Side-chain swaps in a minibinder against a flavodoxin-like protein

The target is a flavodoxin-like domain-containing protein from Bacillota.

Target sequence: MRALVLYGSDRRLEAVAQGVAAGLEAAGLEVDRKRMDQVGAGPITTAQYQLVAVGSTSRGFLGGKVPAEVAETVPRCSRLQGKQTVAFIVPGPFGSTKTLRALMALLEKEGAWVQDFAALKSSAEAREFGSRLRNLLETR

Starting binder sequence: MSEEEYEKLLKIALEGFDLVFKAVKDLINAVKSGEVKSEEELEAVMKRLEDLKEAVKILARDPSKEPEVRKKVKQINQAMLELMELVEQ

Predicted complex (target, then binder):
């Protein structure tokens, strides 16, 4: 089984995205990590992945919004209809839950199934989160 | 897992689902009305929701159950987000 960890370019996401990937790898998945500013401008192929994990930070004065980078990149993913996905964020001081809702709504707009979500403060939390994501994938 | 064992787990998950959601809704209403809850109580409810979500996901081993599992997981996720918003306020 293969997973994609697709995450925004904010520096705070690097350790968390690595943690999620490490947790998925510990669960036996082969994992690609892709930062959104490094995937080029064209379509992003996801057909090879059984899971797509999308990571973001907050935008806006009070938080609660995803960055334009995330909002513009997710729709470029092909084959998200019915795809199993998870949403994760690095929490900010404000609006973290609203940002999670916005990220999940973005994925749902593309037809993805958002099976889980998390606000992750550390790579240790991220690894724990990633390690449990295989359970539903094995039932498929 | 045998068909009989799977059906038992499905029944337990569905019956426990209503009980957990009633407890969560009662907690949310109490917090909205100004009732103080300990950090430990709130964490316990979140843990119960997490455990219920994992149990419901296991029931998706039967592909015909997947639409119901997806609906229940969405309901659980919405309840968790509601509780998180209350704590953030």
């Amino acid at each position: 089984m293969r997973a994609l960890v697709l995450y925004g370019s904010d520096r705070r996401l690097e350790a968390v995205a690595q943690g999620v990937a490490a947790g998925l790898e510990a669960a036996g998945l082969e994992v690609d990590r892709k930062r959104m500013d490094q995937v080029g401008a064209g379509p992003i192929t996801t057909a090879q992945y059984q899971l797509v994990a999308v990571g973001s930070t907050s935008r806006g004065f009070l938080g609660g919004k995803v960055p334009a980078e995330v909002a513009e990149t997710v729709p470029r993913c092909s084959r998200l209809q019915g795809k199993q996905t998870v949403a994760f964020i690095v929490p900010g001081p404000f609006g973290s839950t609203k940002t999670l809702r916005a990220l999940m709504a973005l994925l749902e707009k593309e037809g993805a199934w958002v099976q889980d979500f998390a606000a992750l403060k550390s790579s240790a939390e991220a690894r724990e989160f990633g390690s449990r994501l295989r359970n539903l994938l094995e039932t498929r | 897992m045998s068909e009989e064992e799977y059906e038992k787990l499905l029944k337990i998950a569905l019956e426990g689902f209503d009980l957990v959601f009633k407890a969560v809704k009662d907690l949310i209403n109490a917090v909205k009305s100004g009732e103080v809850k300990s950090e430990e109580e709130l964490e316990a409810v979140m843990k119960r929701l997490e455990d219920l979500k994992e149990a419901v996901k296991i029931l998706a081993r039967d592909p015909s159950k997947e639409p119901e599992v997806r609906k229940k997981v969405k309901q659980i996720n919405q309840a968790m987000l509601e509780l998180m918003e209350l704590v953030e306020q």

All structures and binding outcomes here are computed predictions, and none has been measured.

How does the starting binder respond to E54S + E88Y, in its second and third helices?

Result: The variant scores below the starting design, which remains the incumbent. Binder Glu54 hydrogen-bonds to target Asn135, and binder Glu88 to the backbone and side chain of target Thr97. Neither replacement keeps a lasting contact. The lost bonds may explain the drop, although the two swaps cannot be judged separately.

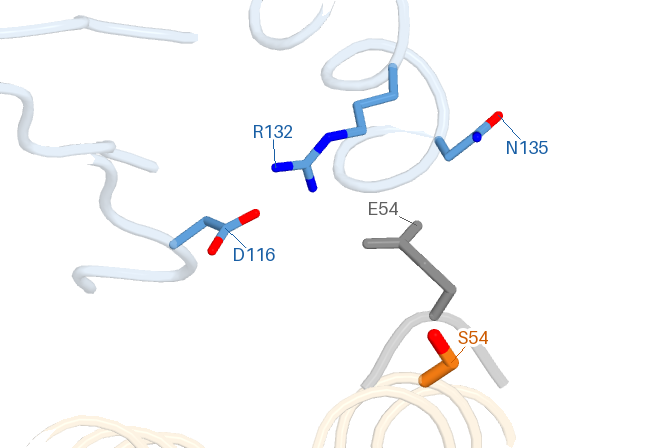
E54S is shown near target Asp116, Arg132 and Asn135, with the old side chain gray, the new one orange and target residues blue. The close-ups each come from a single predicted structure, whose polar contacts are dashed; the text follows the consensus of the predictions, so the two can differ.

What does S64N do in the loop between those helices?

Result: Predicted binding is weaker. Neither serine nor asparagine stays in touch with the target here, so the contacts do not explain the loss.

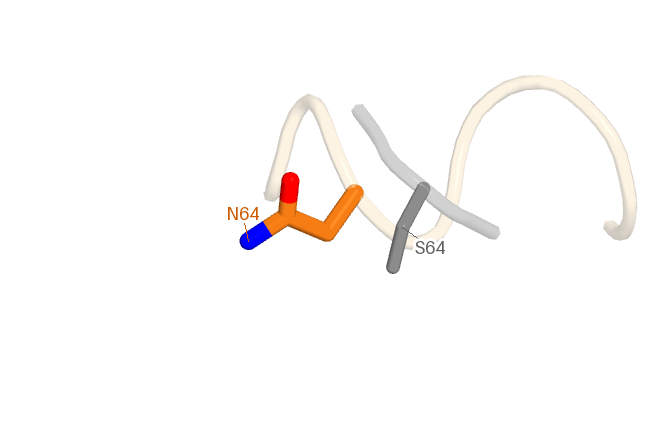
S64N is shown with no target residue close enough to draw.

How does E54D + R70I fare?

Result: Predicted affinity falls sharply, and the binder has no reliable placement on the target. Aspartate shortens the side chain that reaches target Asn135. Isoleucine replaces an arginine in the binder's third helix that lies against target Trp113, albeit near the like-charged Arg140. Either loss of reach could be responsible.

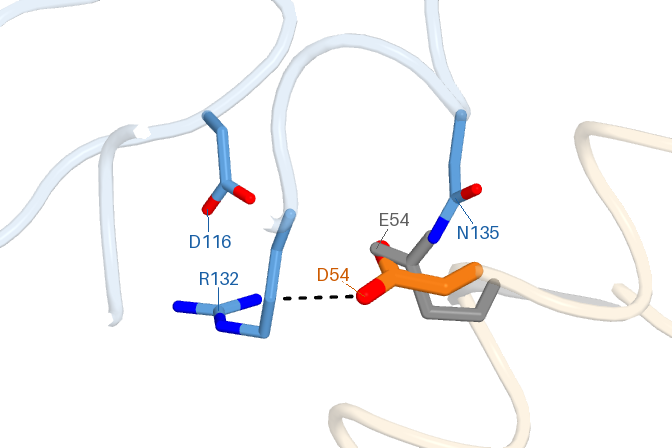
E54D is shown with target Asp116, Arg132 and Asn135.

What follows from I58K + E88L?

Result: The variant is inferior by the score. Binder position 58, in the second helix, holds no contact before or after. Leu88 only grazes target Thr97, and its side chain cannot form glutamate's hydrogen bonds. That loss plausibly matters, even though binder Lys74 gains a salt bridge to target Glu108.

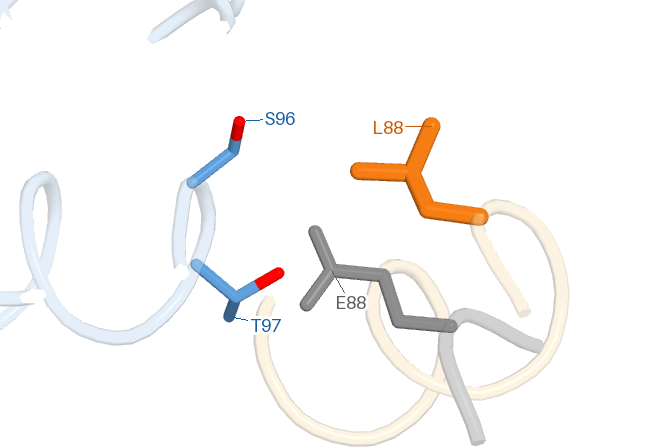
E88L is shown with target Ser96 and Thr97.

What happens with R70A + E82M, both in the third helix?

Result: The variant scores far below the incumbent, and its docking is uncertain. Alanine removes most of the side chain that rests on target Trp113, while binder Glu82 only brushes target Arg101. The first swap is the likelier cause, but it is not isolated.

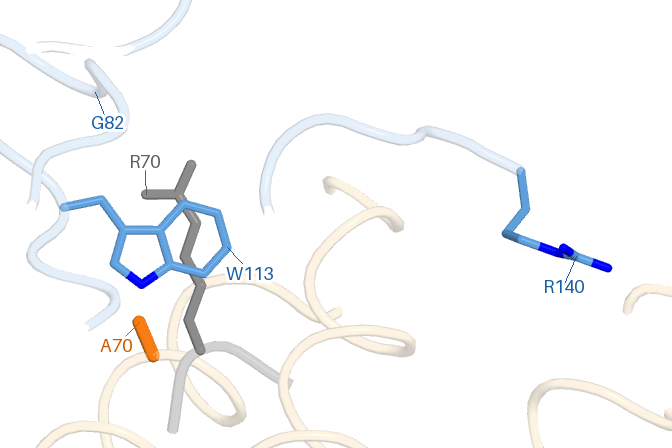
R70A is shown with target Gly82, Trp113 and Arg140.

How does M84H, further along that helix, compare?

Result: It is predicted to bind much more weakly, with no dependable bound arrangement. Binder Met84 lies against target Phe117. A flexible, nonpolar methionine probably fits this hydrophobic patch better than a rigid, polar histidine ring.

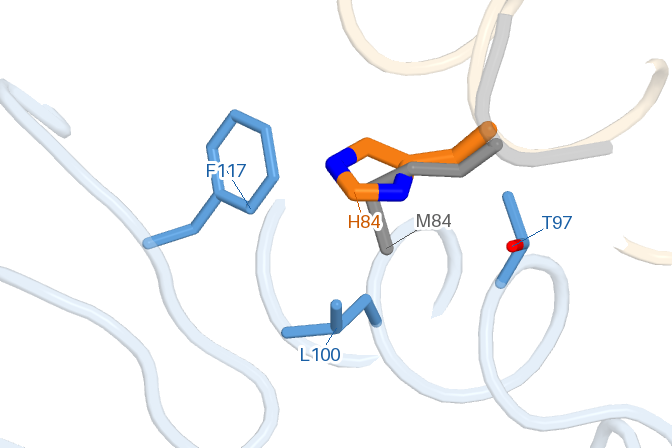
M84H is shown with target Thr97, Leu100 and Phe117.

What is the effect of K53P + R70F?

Result: Predicted binding is far weaker, and no convincing complex emerges. Proline removes binder Lys53's salt bridge to target Asp116 and may distort the second helix. Phenylalanine could in principle stack with target Trp113, but this pairing cannot show whether it would.

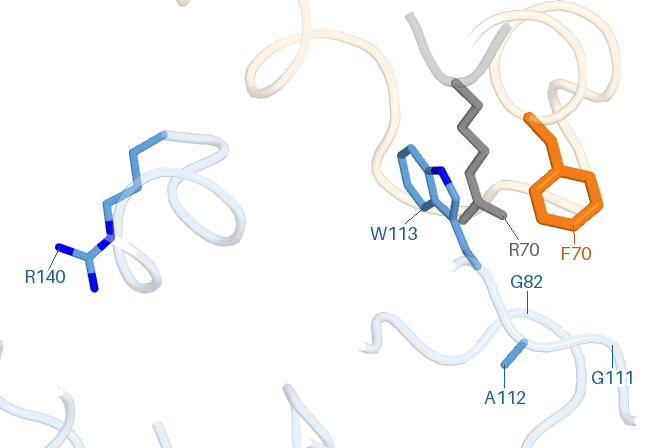
R70F is shown with target Gly82, Gly111, Ala112, Trp113 and Arg140.

What does K57T do in the second helix?

Result: Predicted affinity rises, and this variant becomes the incumbent. Binder Thr57 gives up lysine's hydrogen bond to target Gln115 and salt bridge to Asp116, while still touching Leu136. Binder Lys53 and Asn77 gain hydrogen bonds to the target backbone at Gln115 and Val114, respectively, and binder Glu54 is no longer close to the like-charged Asp116. The smaller side chain may let its neighbors settle more favorably.

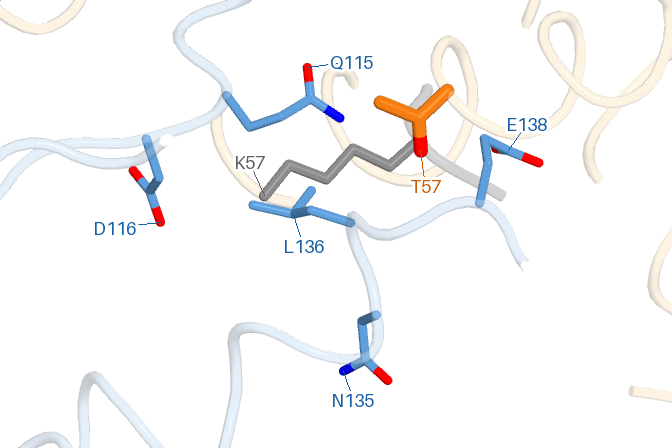
K57T is shown with target Gln115, Asp116, Asn135, Leu136 and Glu138.

With Thr57 in place, how does S64N fare?

Result: It scores well below the incumbent. Position 64 again holds no lasting contact. Binder Glu66 now sits near target Glu138, and their repulsion may contribute, but the contacts say little about so large a drop.

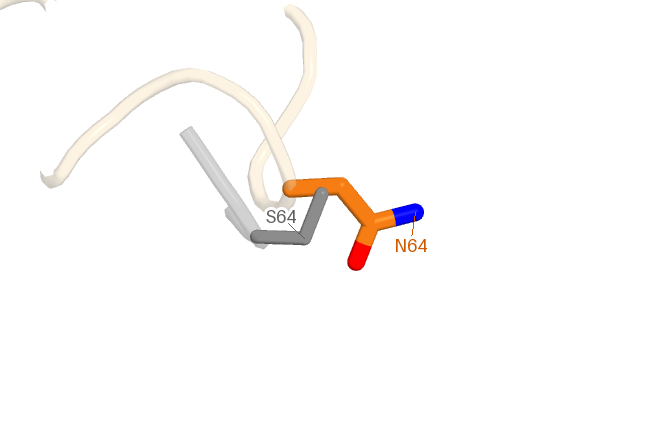
S64N is shown without target residues, as none lies near enough.

What comes of shortening two glutamates with E66D + E88D?

Result: The variant is predicted to bind more tightly, and both swaps are carried forward. Locally, each gives something up: binder loop residue 66 loses its salt bridge to target Arg140, and Asp88 only skims target Thr97. However, the binder shifts, with its Glu54 meeting target Arg132 and hydrogen-bonding to Asn135, and its Ile58 resting against Asn135. The new placement may account for the gain, which cannot be assigned to either swap.

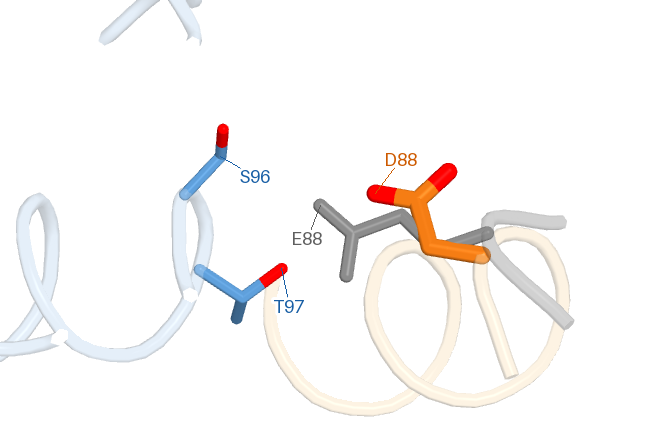
E88D is shown with target Ser96 and Thr97.

How does S64N + D88E compare with this incumbent?

Result: Predicted affinity falls steeply. Binder Glu88 recovers its hydrogen bonds to target Thr97, and Asn64 bonds to the backbone of target Gly82 while touching Gln84 and Trp113. Yet binder Glu54 and Ile58 lose their contacts with target Arg132 and Asn135, respectively. The new contacts may come at the price of a poorer overall fit.

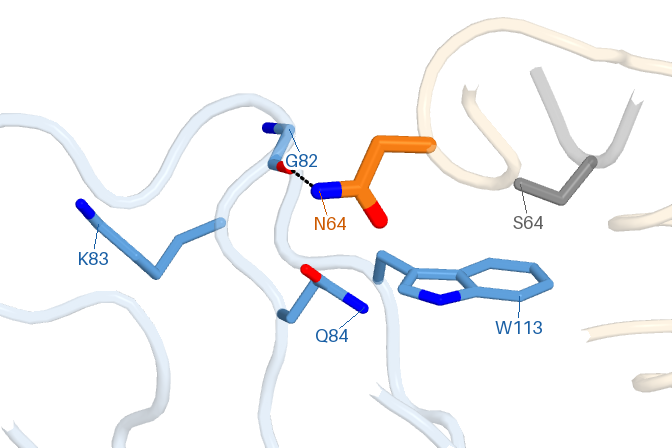
S64N is shown with target Gly82, Lys83, Gln84 and Trp113, with the old binder laid onto the new pose.

What does N77H do in the third helix?

Result: The variant scores below the incumbent. Binder Asn77 hydrogen-bonds to the backbone of target Val114 and touches Phe117. Histidine touches Met104, Gln115 and Phe117 but loses that bond, and binder Glu54 loses its hold on target Arg132 and Asn135. An amide seems better suited to this exposed stretch of target backbone.

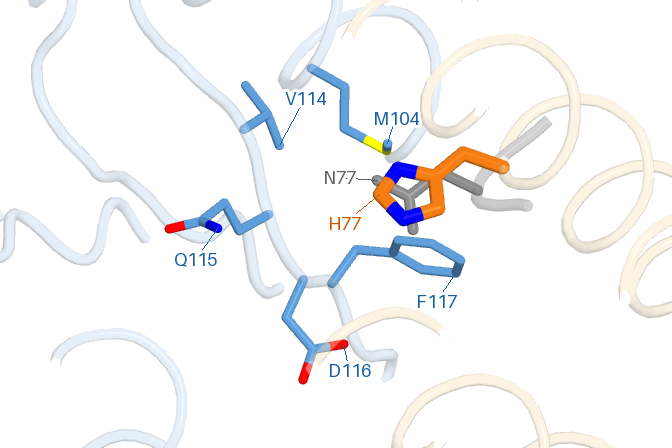
N77H is shown with target Met104, Val114, Gln115, Asp116 and Phe117.

What happens when S64N + N77H are made together?

Result: Predicted binding is much weaker. His77 again lacks the backbone bond, and Asn64 loses even serine's faint contacts with the target. Since N77H alone costs less, Asn64 appears to add a penalty of its own.

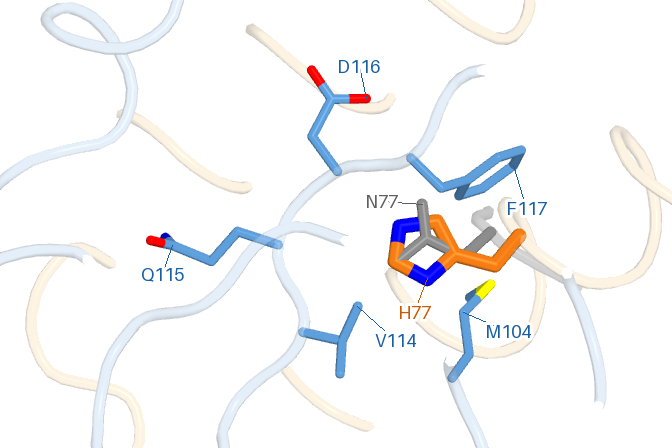
N77H, here paired with S64N, is shown with target Met104, Val114, Gln115, Asp116 and Phe117.

How does the binder take L81Y, also in the third helix?

Result: The variant is far inferior by the score, and its position on the target is unresolved. Binder Leu81 nestles among target Thr97, Leu100, Arg101, Met104 and Phe117. Tyrosine's larger ring and polar hydroxyl probably do not fit this largely nonpolar hollow.

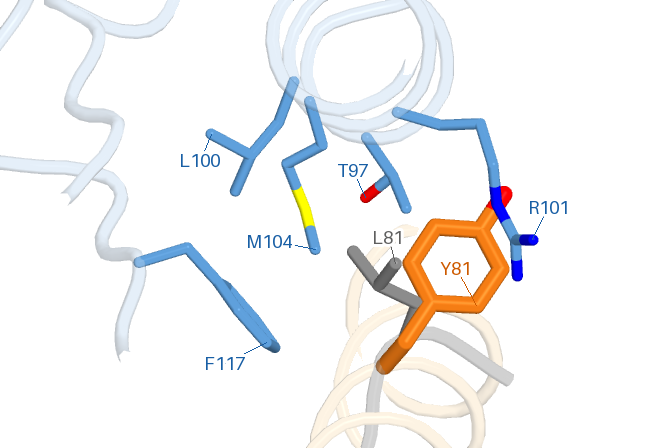
L81Y is shown with target Thr97, Leu100, Arg101, Met104 and Phe117.

What is the outcome of L10K + D88E?

Result: Predicted binding is stronger, and this variant takes over as the incumbent. Binder Glu88 hydrogen-bonds to the backbone of target Ser96 and Thr97 and to the Thr97 side chain, while binder Glu54 gains a salt bridge to target Arg132. Position 10, in the first helix, stays off the target. Glutamate's reach plausibly helps, but D88E also appears in a losing pair with S64N, and an indirect effect of Lys10 cannot be excluded.

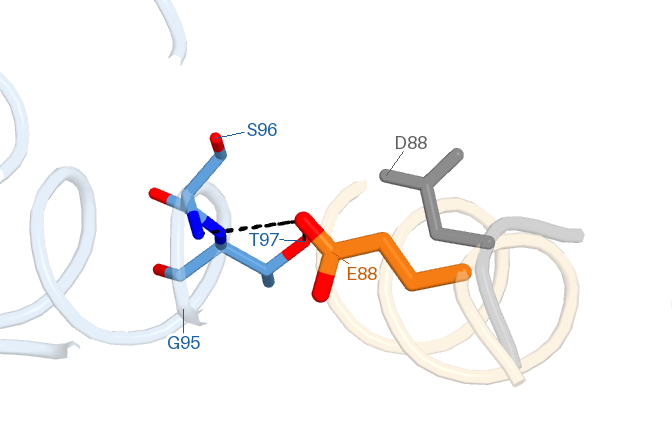
D88E is shown with target Gly95, Ser96 and Thr97.

What do the loop swaps D62G + S64L bring?

Result: The variant scores far below the incumbent. Binder Leu64 makes fuller contact with target Gln84, Trp113 and Gln115, but Gly62 loses aspartate's hydrogen bonds to target Thr139. Binder Arg61 also leaves Thr139, and the Glu54 salt bridge breaks. Glycine may loosen the loop, though leucine could share the blame.

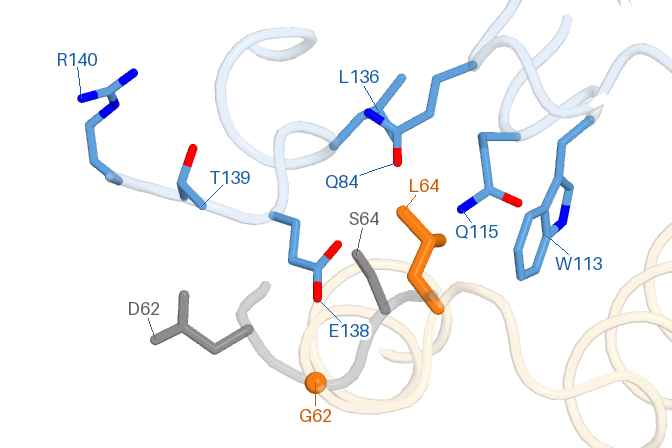
D62G + S64L is shown with target Gln84, Trp113, Gln115, Leu136, Glu138, Thr139 and Arg140.

What does V73W do in the third helix?

Result: Predicted affinity drops substantially. Like valine, binder Trp73 touches target Trp113, and it adds contact with Leu136 and a hydrogen bond to the Gln115 backbone. Binder Thr57, however, loses target Asn135. The bulky ring may disturb the neighboring helix's fit, but the contacts alone do not explain the size of the loss.

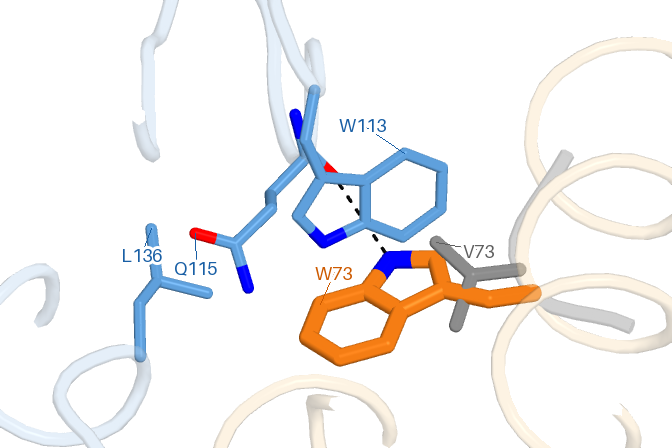
V73W is shown with target Trp113, Gln115 and Leu136.

How does E54S + N77T fare?

Result: It is predicted to bind more weakly. Binder Ser54 only grazes target Arg132, giving up the salt bridge there and the hydrogen bond to Asn135. Binder Thr77 still touches target Phe117 but lacks the bond that Asn77 now makes to the Gln115 backbone. Both replacements seem too short to reach their polar partners.

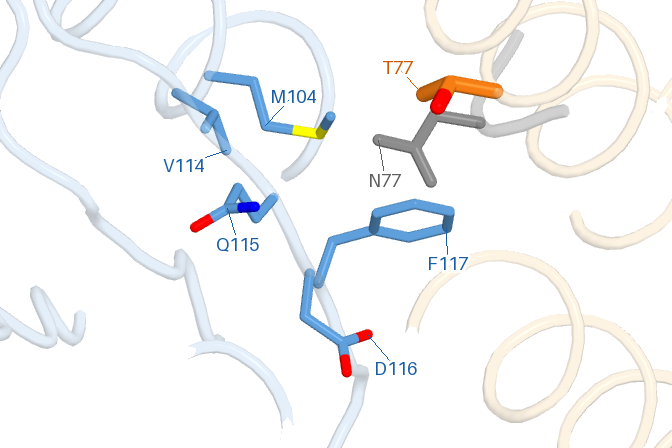
N77T is shown with target Met104, Val114, Gln115, Asp116 and Phe117.

What is the effect of M80Q in the third helix?

Result: The variant is markedly inferior by the score. Glutamine, like methionine, lies against target Phe117, but its polar amide probably suits that aromatic surface poorly. The binder's second helix also loses ground, with Glu54 giving up its salt bridge and Thr57 and Ile58 leaving target Asn135.

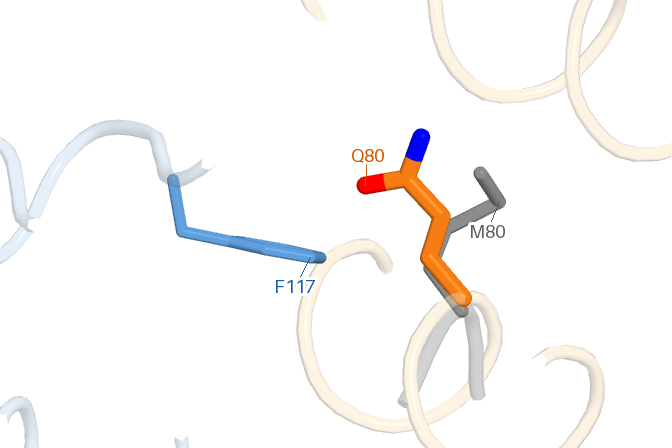
M80Q is shown with target Phe117.

The best design overall comes from L10K + D88E and scores far above the start, with a confidently predicted interface. It carries L10K + K57T + E66D, with position 88 back to glutamate.

Final binder sequence: MSEEEYEKLKKIALEGFDLVFKAVKDLINAVKSGEVKSEEELEAVMKRLEDLKEAVTILARDPSKDPEVRKKVKQINQAMLELMELVEQ

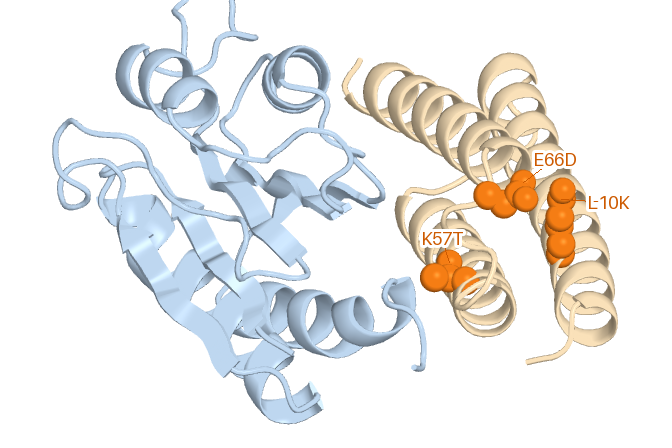
The final complex is shown with the target pale blue, the binder pale orange and side chains that differ from the start as orange spheres.

The predictions favor a nonpolar core on the binder's third helix, with Met80, Leu81 and Met84 covering the patch around target Leu100, Met104 and Phe117. Binder Val73 and the long Arg70 side chain lie against target Trp113, although Arg70 is only ever swapped alongside another residue.

Around that core, they favor polar side chains that reach their partners: binder Asn77 to the target backbone at Val114 or Gln115, Lys53 to Asp116, Glu54 to Arg132 and Asn135, Asp62 to Thr139, Glu85 to Arg101, and Glu88 to Ser96 and Thr97. Apart from Asn77, these preferences rest on paired swaps or contacts alone, and aspartate at 88 also appears in an improved design. At binder position 57, threonine is preferred to lysine.

The predictions argue against polar replacements at binder positions 80 and 84, large aromatic rings at 73 and 81, histidine at 77 and asparagine at 64. They give little reason to add a local contact if it pulls the second helix away from target Arg132 and Asn135.